Sequence edits in a minibinder against a DUF2663 protein

The target is a DUF2663 domain-containing protein from Bacillaceae.

Target sequence: MEEVIKNLEDWTDPATKQMLQNLVERKRKYDRLKSQHQLILFVAVSFSCFYFYYVYRLIYLPHFHSVTALFSAFFDDRFNPFFLFALLAVYGITGIWKRKADEAEEEFEALRREIIDKSKDLWDDGGSWRKRHIVFEIMKNHFDINLYHENK

Starting binder sequence: GNPAGLSEEEVEEDKERIEEHREREEMMKKIIVGMSIIIVIKMLKVLAHLIKRLEEAIEEGDEEEERARAIAVIFVTTMIIAHIEVVALLD

Backbone model:
């Protein structure tokens, strides 16, 4: 459990602290997958640039006067099947990470909205309700999690 | 109150770290989109050349060459559209 959440003693009960800890863990999972997906997509687009250059320079320019020669060169090239397969694979992997990141985002948002919706129940006496603002500022400033509004 | 034991300096450092990460993510998105736009522009130049070659075949009345060049135009157009859609879907 994060020390920042653990040190919220008299303001928040243990069950609420566990909910906040779970929210932080879901945020971290989402952020990790989002960063990985962005990196993989960058690699995929960079490889697309390489593949376009390869096809353009070695297949298109030497044979652009004859479409029959273009198709023959494209399918007869020794390395083209390898690069095409690799291109499809890296975009497939990008798609897998996109789905993983989207699922992690949905899991994080579901718990975030639950905490916002139940905030009156979680801090249900006058003293703890006033201190709720302190918890929300900590979550926002330390973990980049906004608990004030359902809309980010 | 500082219930978590964080100083004002630590809070400000956290805010700066979060903002720097957000800025890097936005920069990476711009780079990816920019690279994809460059690819599309280059492919559009190839397409423009192929369309001109198709027009030449039509004017010459060479039906076999017209068919072959039309297929090439369709193929490159499809590749441009597929690239745009895949990158947009996966971004």
């Amino acid at each position: 459990m994060e020390e920042v959440i653990k040190n919220l003693e008299d303001w928040t009960d243990p069950a609420t602290k566990q909910m906040l800890q779970n929210l932080v863990e879901r945020k971290r999972k989402y952020d990790r997958l989002k960063s990985q997906h962005q990196l993989i997509l960058f690699v995929a687009v960079s490889f697309s640039c390489f593949y376009f250059y390869y096809v353009y320079r070695l297949i298109y320019l030497p044979h652009f006067h004859s479409v029959t020669a273009l198709f023959s060169a494209f399918f007869d090239d020794r390395f083209n099947p390898f690069f095409l397969f690799a291109l499809l694979a890296v975009y497939g992997i990008t798609g897998i990470w996109k789905r993983k990141a989207d699922e992690a985002e949905e899991e994080f948002e579901a718990l975030r909205r639950e905490i916002i919706d139940k905030s009156k129940d979680l801090w249900d006496d006058g003293g703890s309700w006033r201190k709720r603002h302190i918890v929300f500022e900590i979550m926002k400033n330390h973990f980049d999690i906004n608990l004030y509004h359902e809309n980010k | 109150g500082n219930p978590a034991g964080l100083s004002e300096e630590e809070v400000e450092e956290d805010k700066e770290r979060i903002e720097e990460h957000r800025e890097r993510e936005e920069m990476m998105k711009k780079i990816i989109v920019g690279m994809s736009i460059i690819i599309v522009i280059k492919m559009l130049k190839v397409l423009a050349h192929l369309i001109k070659r198709l027009e030449e075949a039509i004017e010459e009345g060479d039906e076999e060459e017209e068919r072959a060049r039309a297929i090439a135009v369709i193929f490159v157009t499809t590749m441009i559209i597929a690239h745009i859609e895949v990158v947009a879907l996966l971004d």

All structures here, and all judgments of whether an edit strengthens, weakens or preserves binding, are computed rather than measured.

1. Met35Phe edits the first helix of the starting design, our initial incumbent, where the methionine rests against target Phe42, Val45 and Ser46. The mutant is predicted to fall far below the incumbent. The phenylalanine keeps only the contact with Ser46, which suggests that a rigid ring cannot follow this surface as a flexible methionine does.

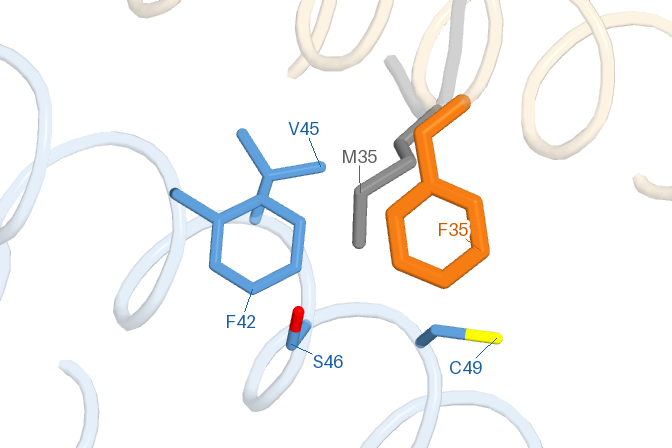
Met35Phe, with the old side chain in gray, the new one in orange, and target Phe42, Val45, Ser46 and Cys49 in blue. Only one of the repeated predictions is pictured each time, with dashes for its possible hydrogen bonds; a bond that most other predictions lack is treated as absent in the text.

2. Ala72Gln replaces a small residue on the binder's second helix that has no steady contact with the target. The edit probably impairs binding severely. The mutant cannot be placed on the target with confidence, so contacts offer no explanation; perhaps a longer, polar side chain does not fit beside hydrophobic target Val67 and Leu70.

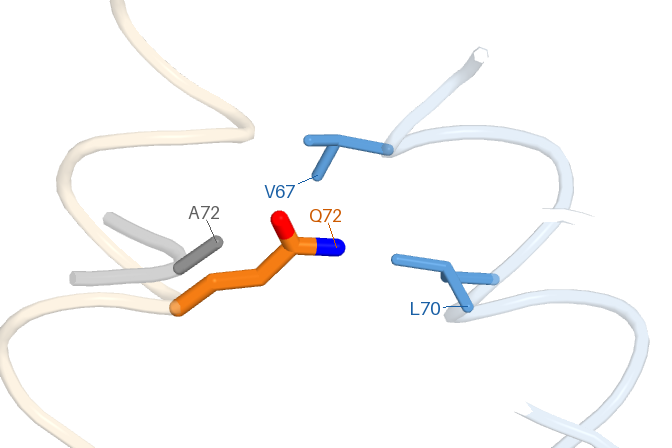
Ala72Gln, laid onto the incumbent's pose, near target Val67 and Leu70.

3. Ile32Arg + Ile39Leu changes the first helix, where Ile32 lies against target Leu41 and Phe42, and Ile39 against target Cys49. Swapped into the incumbent, the pair is predicted to weaken binding greatly. No reliable pose emerges. A charge on a hydrophobic patch is a plausible cause, although the two edits are not separated.

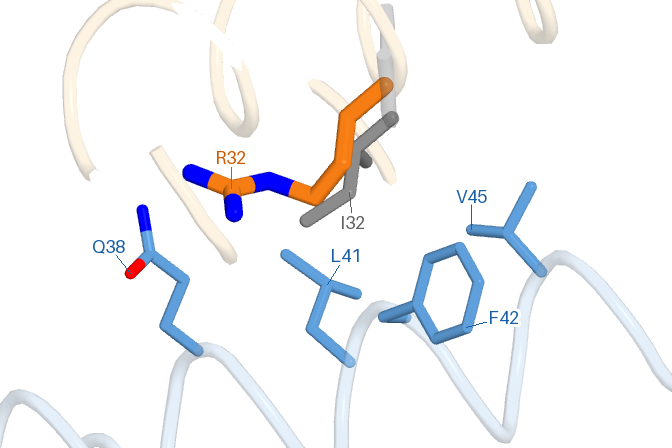
Ile32Arg, laid onto the incumbent's pose, with target Gln38, Leu41, Phe42 and Val45.

4. Ile18His alters a first-helix residue that touches Asp144 in a target loop. Swapping it in is expected to leave a weaker binder. The histidine hydrogen-bonds to the backbone of target Asn141 and His142 and lies against His142, Phe143 and Asp144. These added contacts do not explain the decline, and they show that a busier interface need not be a more favorable one.

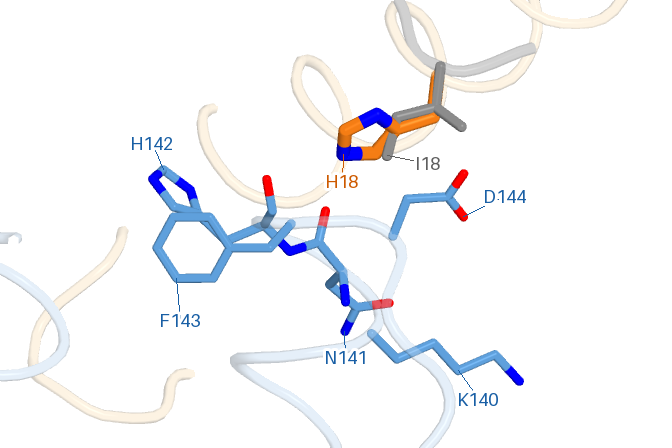
Ile18His beside target Lys140, Asn141, His142, Phe143 and Asp144.

5. Ile32Asp changes only the binder isoleucine that covers target Leu41 and Phe42. One would expect this mutant to bind far more weakly than the incumbent. As with the arginine mutant, no trustworthy pose is found. Opposite charges accompany the same outcome, so the likely problem is the cost of taking any charged group out of water and setting it against nonpolar side chains.

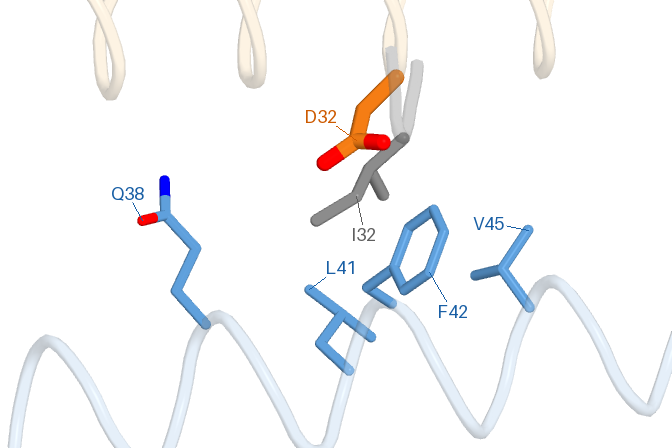
Ile32Asp, laid onto the incumbent's pose, among target Gln38, Leu41, Phe42 and Val45.

6. Arg69Ala shortens a second-helix residue that only grazes target His65 and Val67. In the prediction, this mutant outperforms the incumbent and takes its place. The alanine just brushes Val67, but binder His49 and Arg53 now hydrogen-bond to the backbone of target Phe64 and His65, respectively, and binder Val46 reaches target Phe52. Removing a long, charged side chain may let the binder settle closer to this target loop.

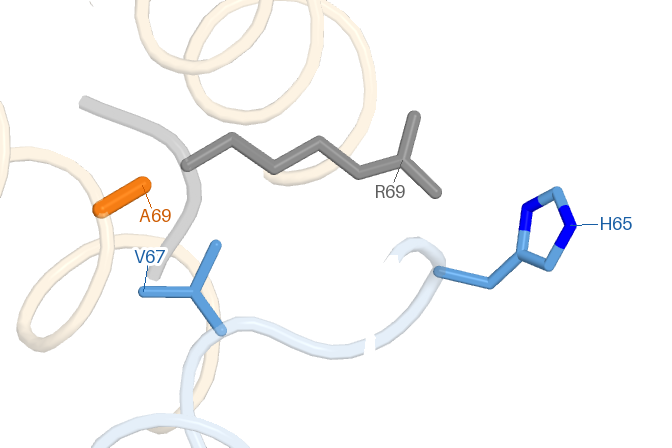
Arg69Ala next to target His65 and Val67.

7. Ser36Trp + His49Phe edits the first helix of the incumbent, which now carries Ala69. Ser36 hardly meets target Val45, while His49 lies against target Tyr60 and Phe64 and bonds to the latter's backbone. The pair probably impairs binding. Trp36 gains nothing, Phe49 keeps only Tyr60, and binder Val46 loses its aromatic partners. Added bulk may displace the helix, though either edit could be responsible.

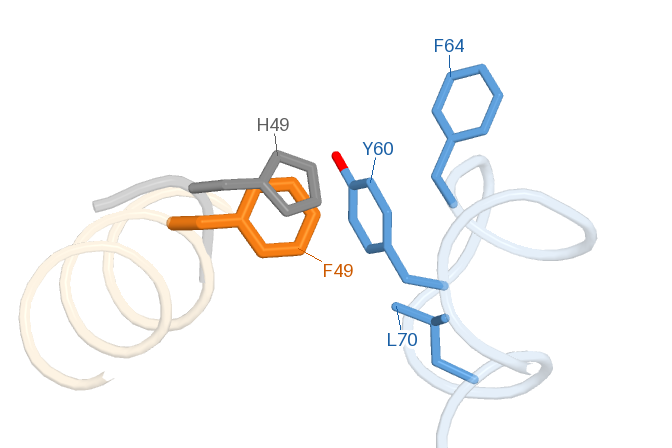
His49Phe with target Tyr60, Phe64 and Leu70.

8. Asp14Leu + Glu25Pro replaces two first-helix acids. Asp14 hydrogen-bonds to target His142; Glu25 forms a salt bridge with target Lys34 and bonds through its backbone to target Gln38. Placed in the incumbent, the edits sharply reduce predicted binding. Leu14 still touches His142 without the hydrogen bond, and Pro25 only skims Gln38. The lost polar interactions and proline's tendency to distort helices may both contribute.

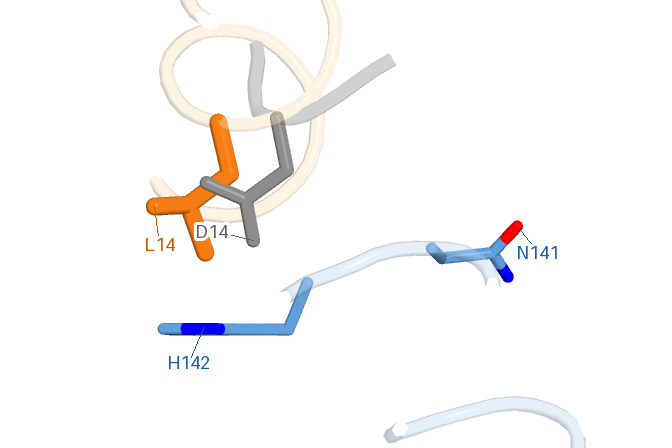
Asp14Leu beside target Asn141 and His142.

9. Leu89Trp enlarges a residue near the end of the second helix that leans on target Lys98. Swapping it in is predicted to leave an about equally good binder, and the incumbent stays. The tryptophan spreads over target Thr94, Gly95 and Lys98, and its backbone bonds to Lys98. Losses elsewhere, including the hydrogen bond from binder His83 to target Tyr91, may offset that gain.

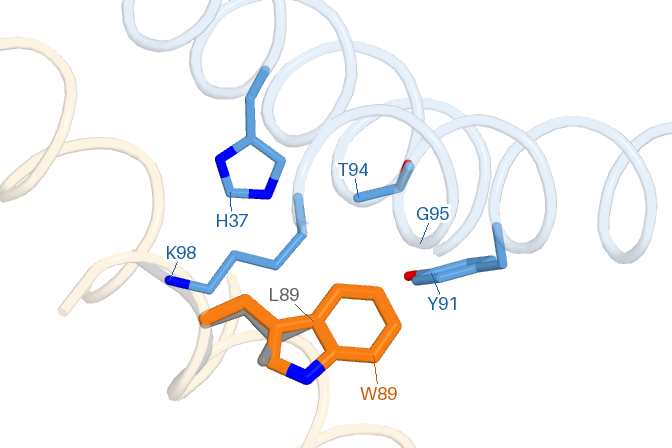
Leu89Trp among target His37, Tyr91, Thr94, Gly95 and Lys98.

10. Leu89Tyr + Asp91Ala changes two binder residues that meet target Lys98, the leucine by packing and the terminal aspartate through its backbone. One would expect this mutant to bind about as tightly as the incumbent, which is retained. Tyr89 hydrogen-bonds to target His37 and touches His37, Leu41 and Lys98, while Ala91 has no lasting contact. The gain and the loss may cancel.

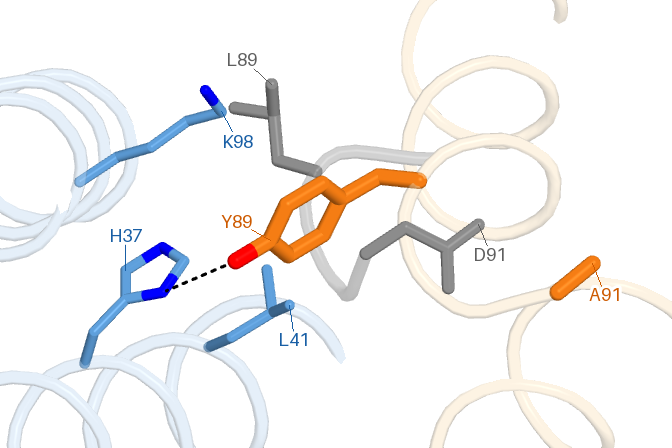
Leu89Tyr + Asp91Ala with target His37, Leu41 and Lys98.

11. His21Lys + Lys42Pro alters the first helix, where His21 lightly touches target Ser35 and Lys42 rests on target Phe52. The mutant's computed standing roughly matches the incumbent's, and it is not carried forward. Lys21 forms a salt bridge with target Asp31, and Pro42 still meets Phe52. The bridge might compensate for a proline within a helix, but neither edit is tested alone.

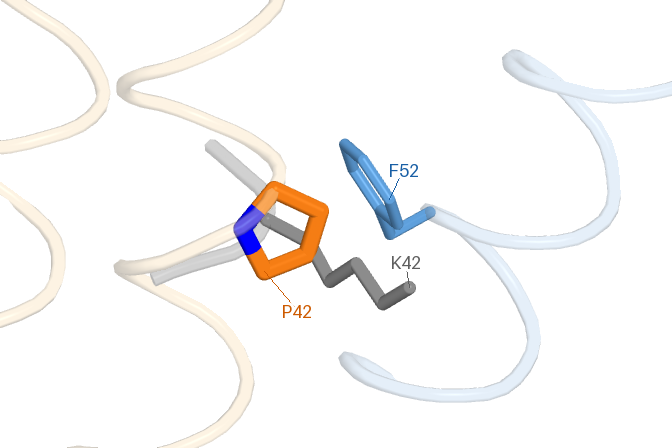
Lys42Pro against target Phe52.

12. Glu25Val + His83Asn edits both helices. Glu25 pairs with target Lys34 and bonds to Gln38, while His83 touches target Val45 and hydrogen-bonds to Tyr91. Together the edits probably weaken binding. Val25 merely grazes Gln38, and Asn83 has no steady partner. Valine cannot form the salt bridge and asparagine may be too short to replace histidine, so either could account for the result.

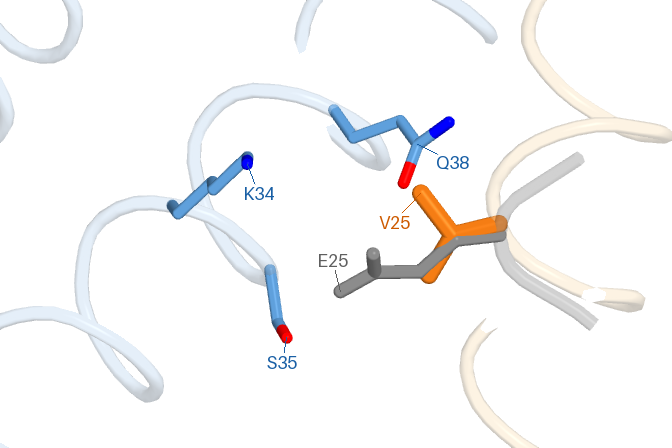
Glu25Val near target Lys34, Ser35 and Gln38.

13. Glu64His + Ala72Tyr changes the second helix, where the incumbent's Glu64 meets target Thr68 and its Ala72 now sits against target Phe71. Swapped in, the pair is predicted to impair binding greatly. His64 scarcely reaches Thr68. Tyr72 contacts target Val67, Leu70, Phe71 and Phe74 and bonds to the Leu70 backbone, yet binder Arg53 loses its bond to target His65. Taken with Ala72Gln, this suggests that position 72 needs to be small, though His64 may share the blame.

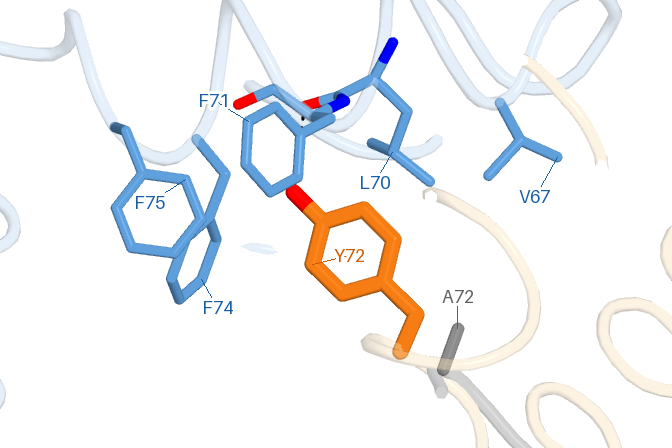
Ala72Tyr among target Val67, Leu70, Phe71, Phe74 and Phe75.

14. Glu25Asp + His49Trp shortens the binder's partner for target Lys34 and enlarges its residue against target Tyr60 and Phe64. Swapping in both is expected to give a weaker binder. Asp25 keeps the backbone bond to target Gln38 but loses the salt bridge, presumably for lack of reach. Trp49 extends to target Val67 and Leu70 but gives up its hydrogen bond. As in the Phe49 mutant, binder Val46 loses target Tyr56 and Tyr60, hinting that a larger ring disturbs nearby packing.

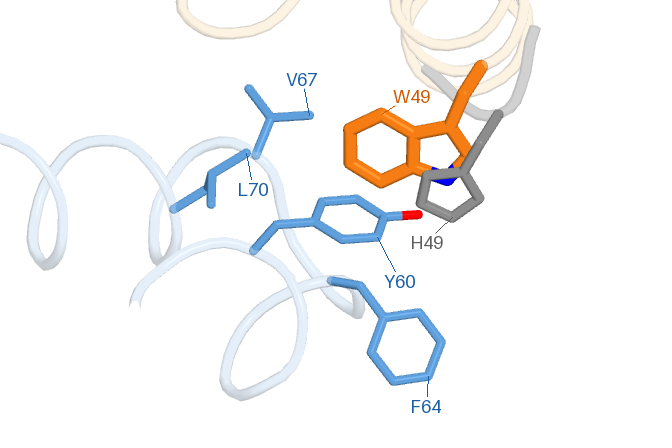
His49Trp with target Tyr60, Phe64, Val67 and Leu70.

15. Arg53Lys + Leu89Gln edits two distant sites. First-helix Arg53 bonds to the backbone of target His65 and touches Val67, while Leu89 leans on target Lys98. One would expect this mutant to bind more tightly, and it becomes the incumbent. Lys53 keeps the arginine's contacts and also packs against His65. Gln89 hydrogen-bonds to target His37 and Thr94, touches Leu41, and bonds through its backbone to Lys98. An amide may suit these polar neighbors better than the aromatic rings did, but the credit cannot be divided between the edits.

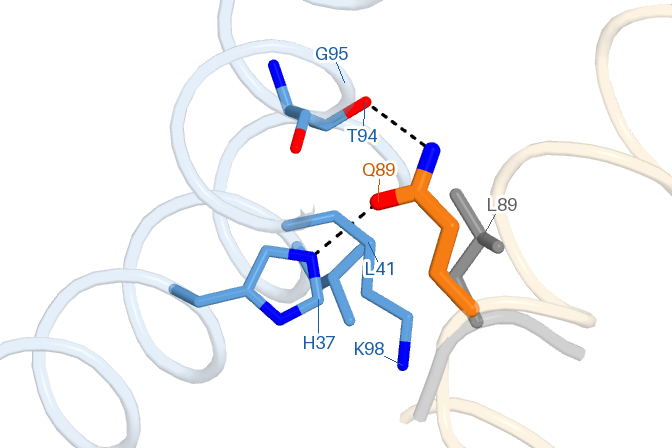
Leu89Gln among target His37, Leu41, Thr94, Gly95 and Lys98.

16. Lys53His replaces the newly adopted lysine, which lies against target His65 and Val67 and bonds to the His65 backbone. The mutant is predicted to stand about level with the incumbent, so lysine stays. The histidine keeps the packing and bonds to the backbone of target Phe64 instead. This loop seems to accept different hydrogen-bond donors.

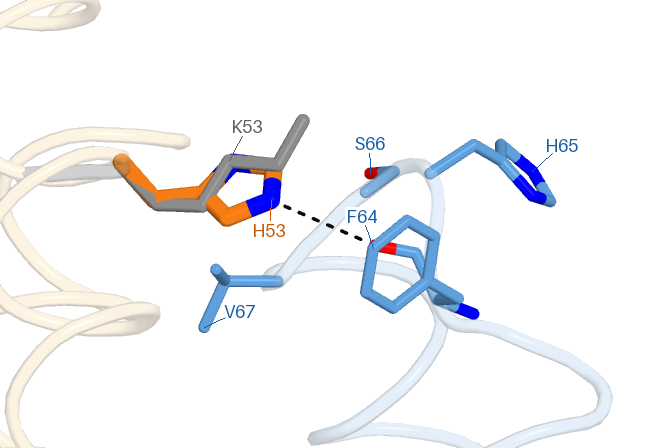
Lys53His beside target Phe64, His65, Ser66 and Val67.

17. His49Asn shrinks the binder residue that rests on target Tyr60 and Phe64 and bonds to the Phe64 backbone. The edit probably makes little difference to binding and is not kept. Asn49 only brushes those rings, and the hydrogen bond disappears. That bond therefore looks dispensable here, so the Phe49 and Trp49 mutants more likely suffer from bulk or from their companion edits.

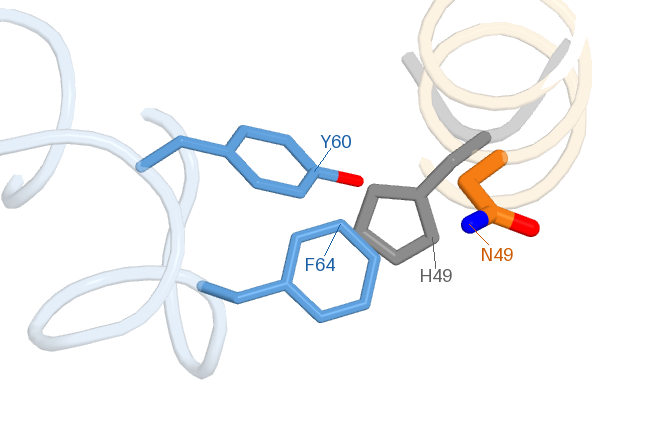
His49Asn next to target Tyr60 and Phe64.

18. Arg22Met + Leu50Ile changes the first helix, where Arg22 forms a salt bridge with target Asp144 and Leu50 touches target Val67. Introduced into the incumbent, the pair lowers predicted binding. Neither new residue holds a steady contact. Methionine lacks the charge for the bridge, and isoleucine branches closer to the backbone than leucine does, so either edit could explain the decline.

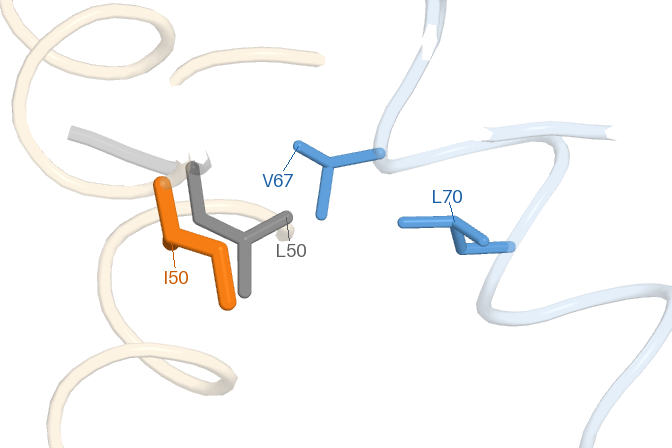
Leu50Ile near target Val67 and Leu70.

The best design overall is mutant 15, which carries Arg53Lys + Arg69Ala + Leu89Gln. It is predicted to bind far better than the starting design, and its interface is modelled with confidence.

Final binder sequence: GNPAGLSEEEVEEDKERIEEHREREEMMKKIIVGMSIIIVIKMLKVLAHLIKKLEEAIEEGDEEEERAAAIAVIFVTTMIIAHIEVVAQLD

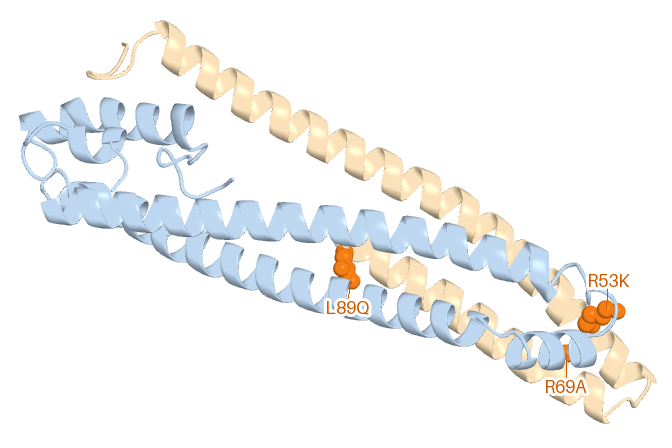
The whole final complex, with the target in pale blue, the binder in pale orange, and side chains that differ from the start as orange spheres.

For this target, the predictions favor a hydrophobic stripe along the binder's first helix. Binder Met28, Ile31, Ile32, Met35 and Ile39 cover the target helix around Leu41, Phe42, Val45 and Cys49, and binder Met43 and Val46 continue onto target Phe52. Position 32 is best left nonpolar, and position 35 prefers methionine to a phenyl ring. On the second helix, Ile71, Phe75 and Val86 meet target Phe71, Phe74 and Tyr91, although no mutant tests them.

Around this core, the predictions favor well-matched polar side chains: binder Asp14 for target His142, Arg22 for Asp144, a full-length Glu25 for Lys34, His83 for Tyr91, and Gln89 for His37 and Thr94. The evidence for these comes from paired edits, so each individual assignment is tentative. Near the target loop at Phe64 and His65, the favored binder has a hydrogen-bond donor at 53, histidine or asparagine at 49, and alanines at 69 and 72. The predictions argue against charge at 32, histidine at 18, long side chains at 69 or 72 and, less certainly, large rings at 49, even where such residues add contacts.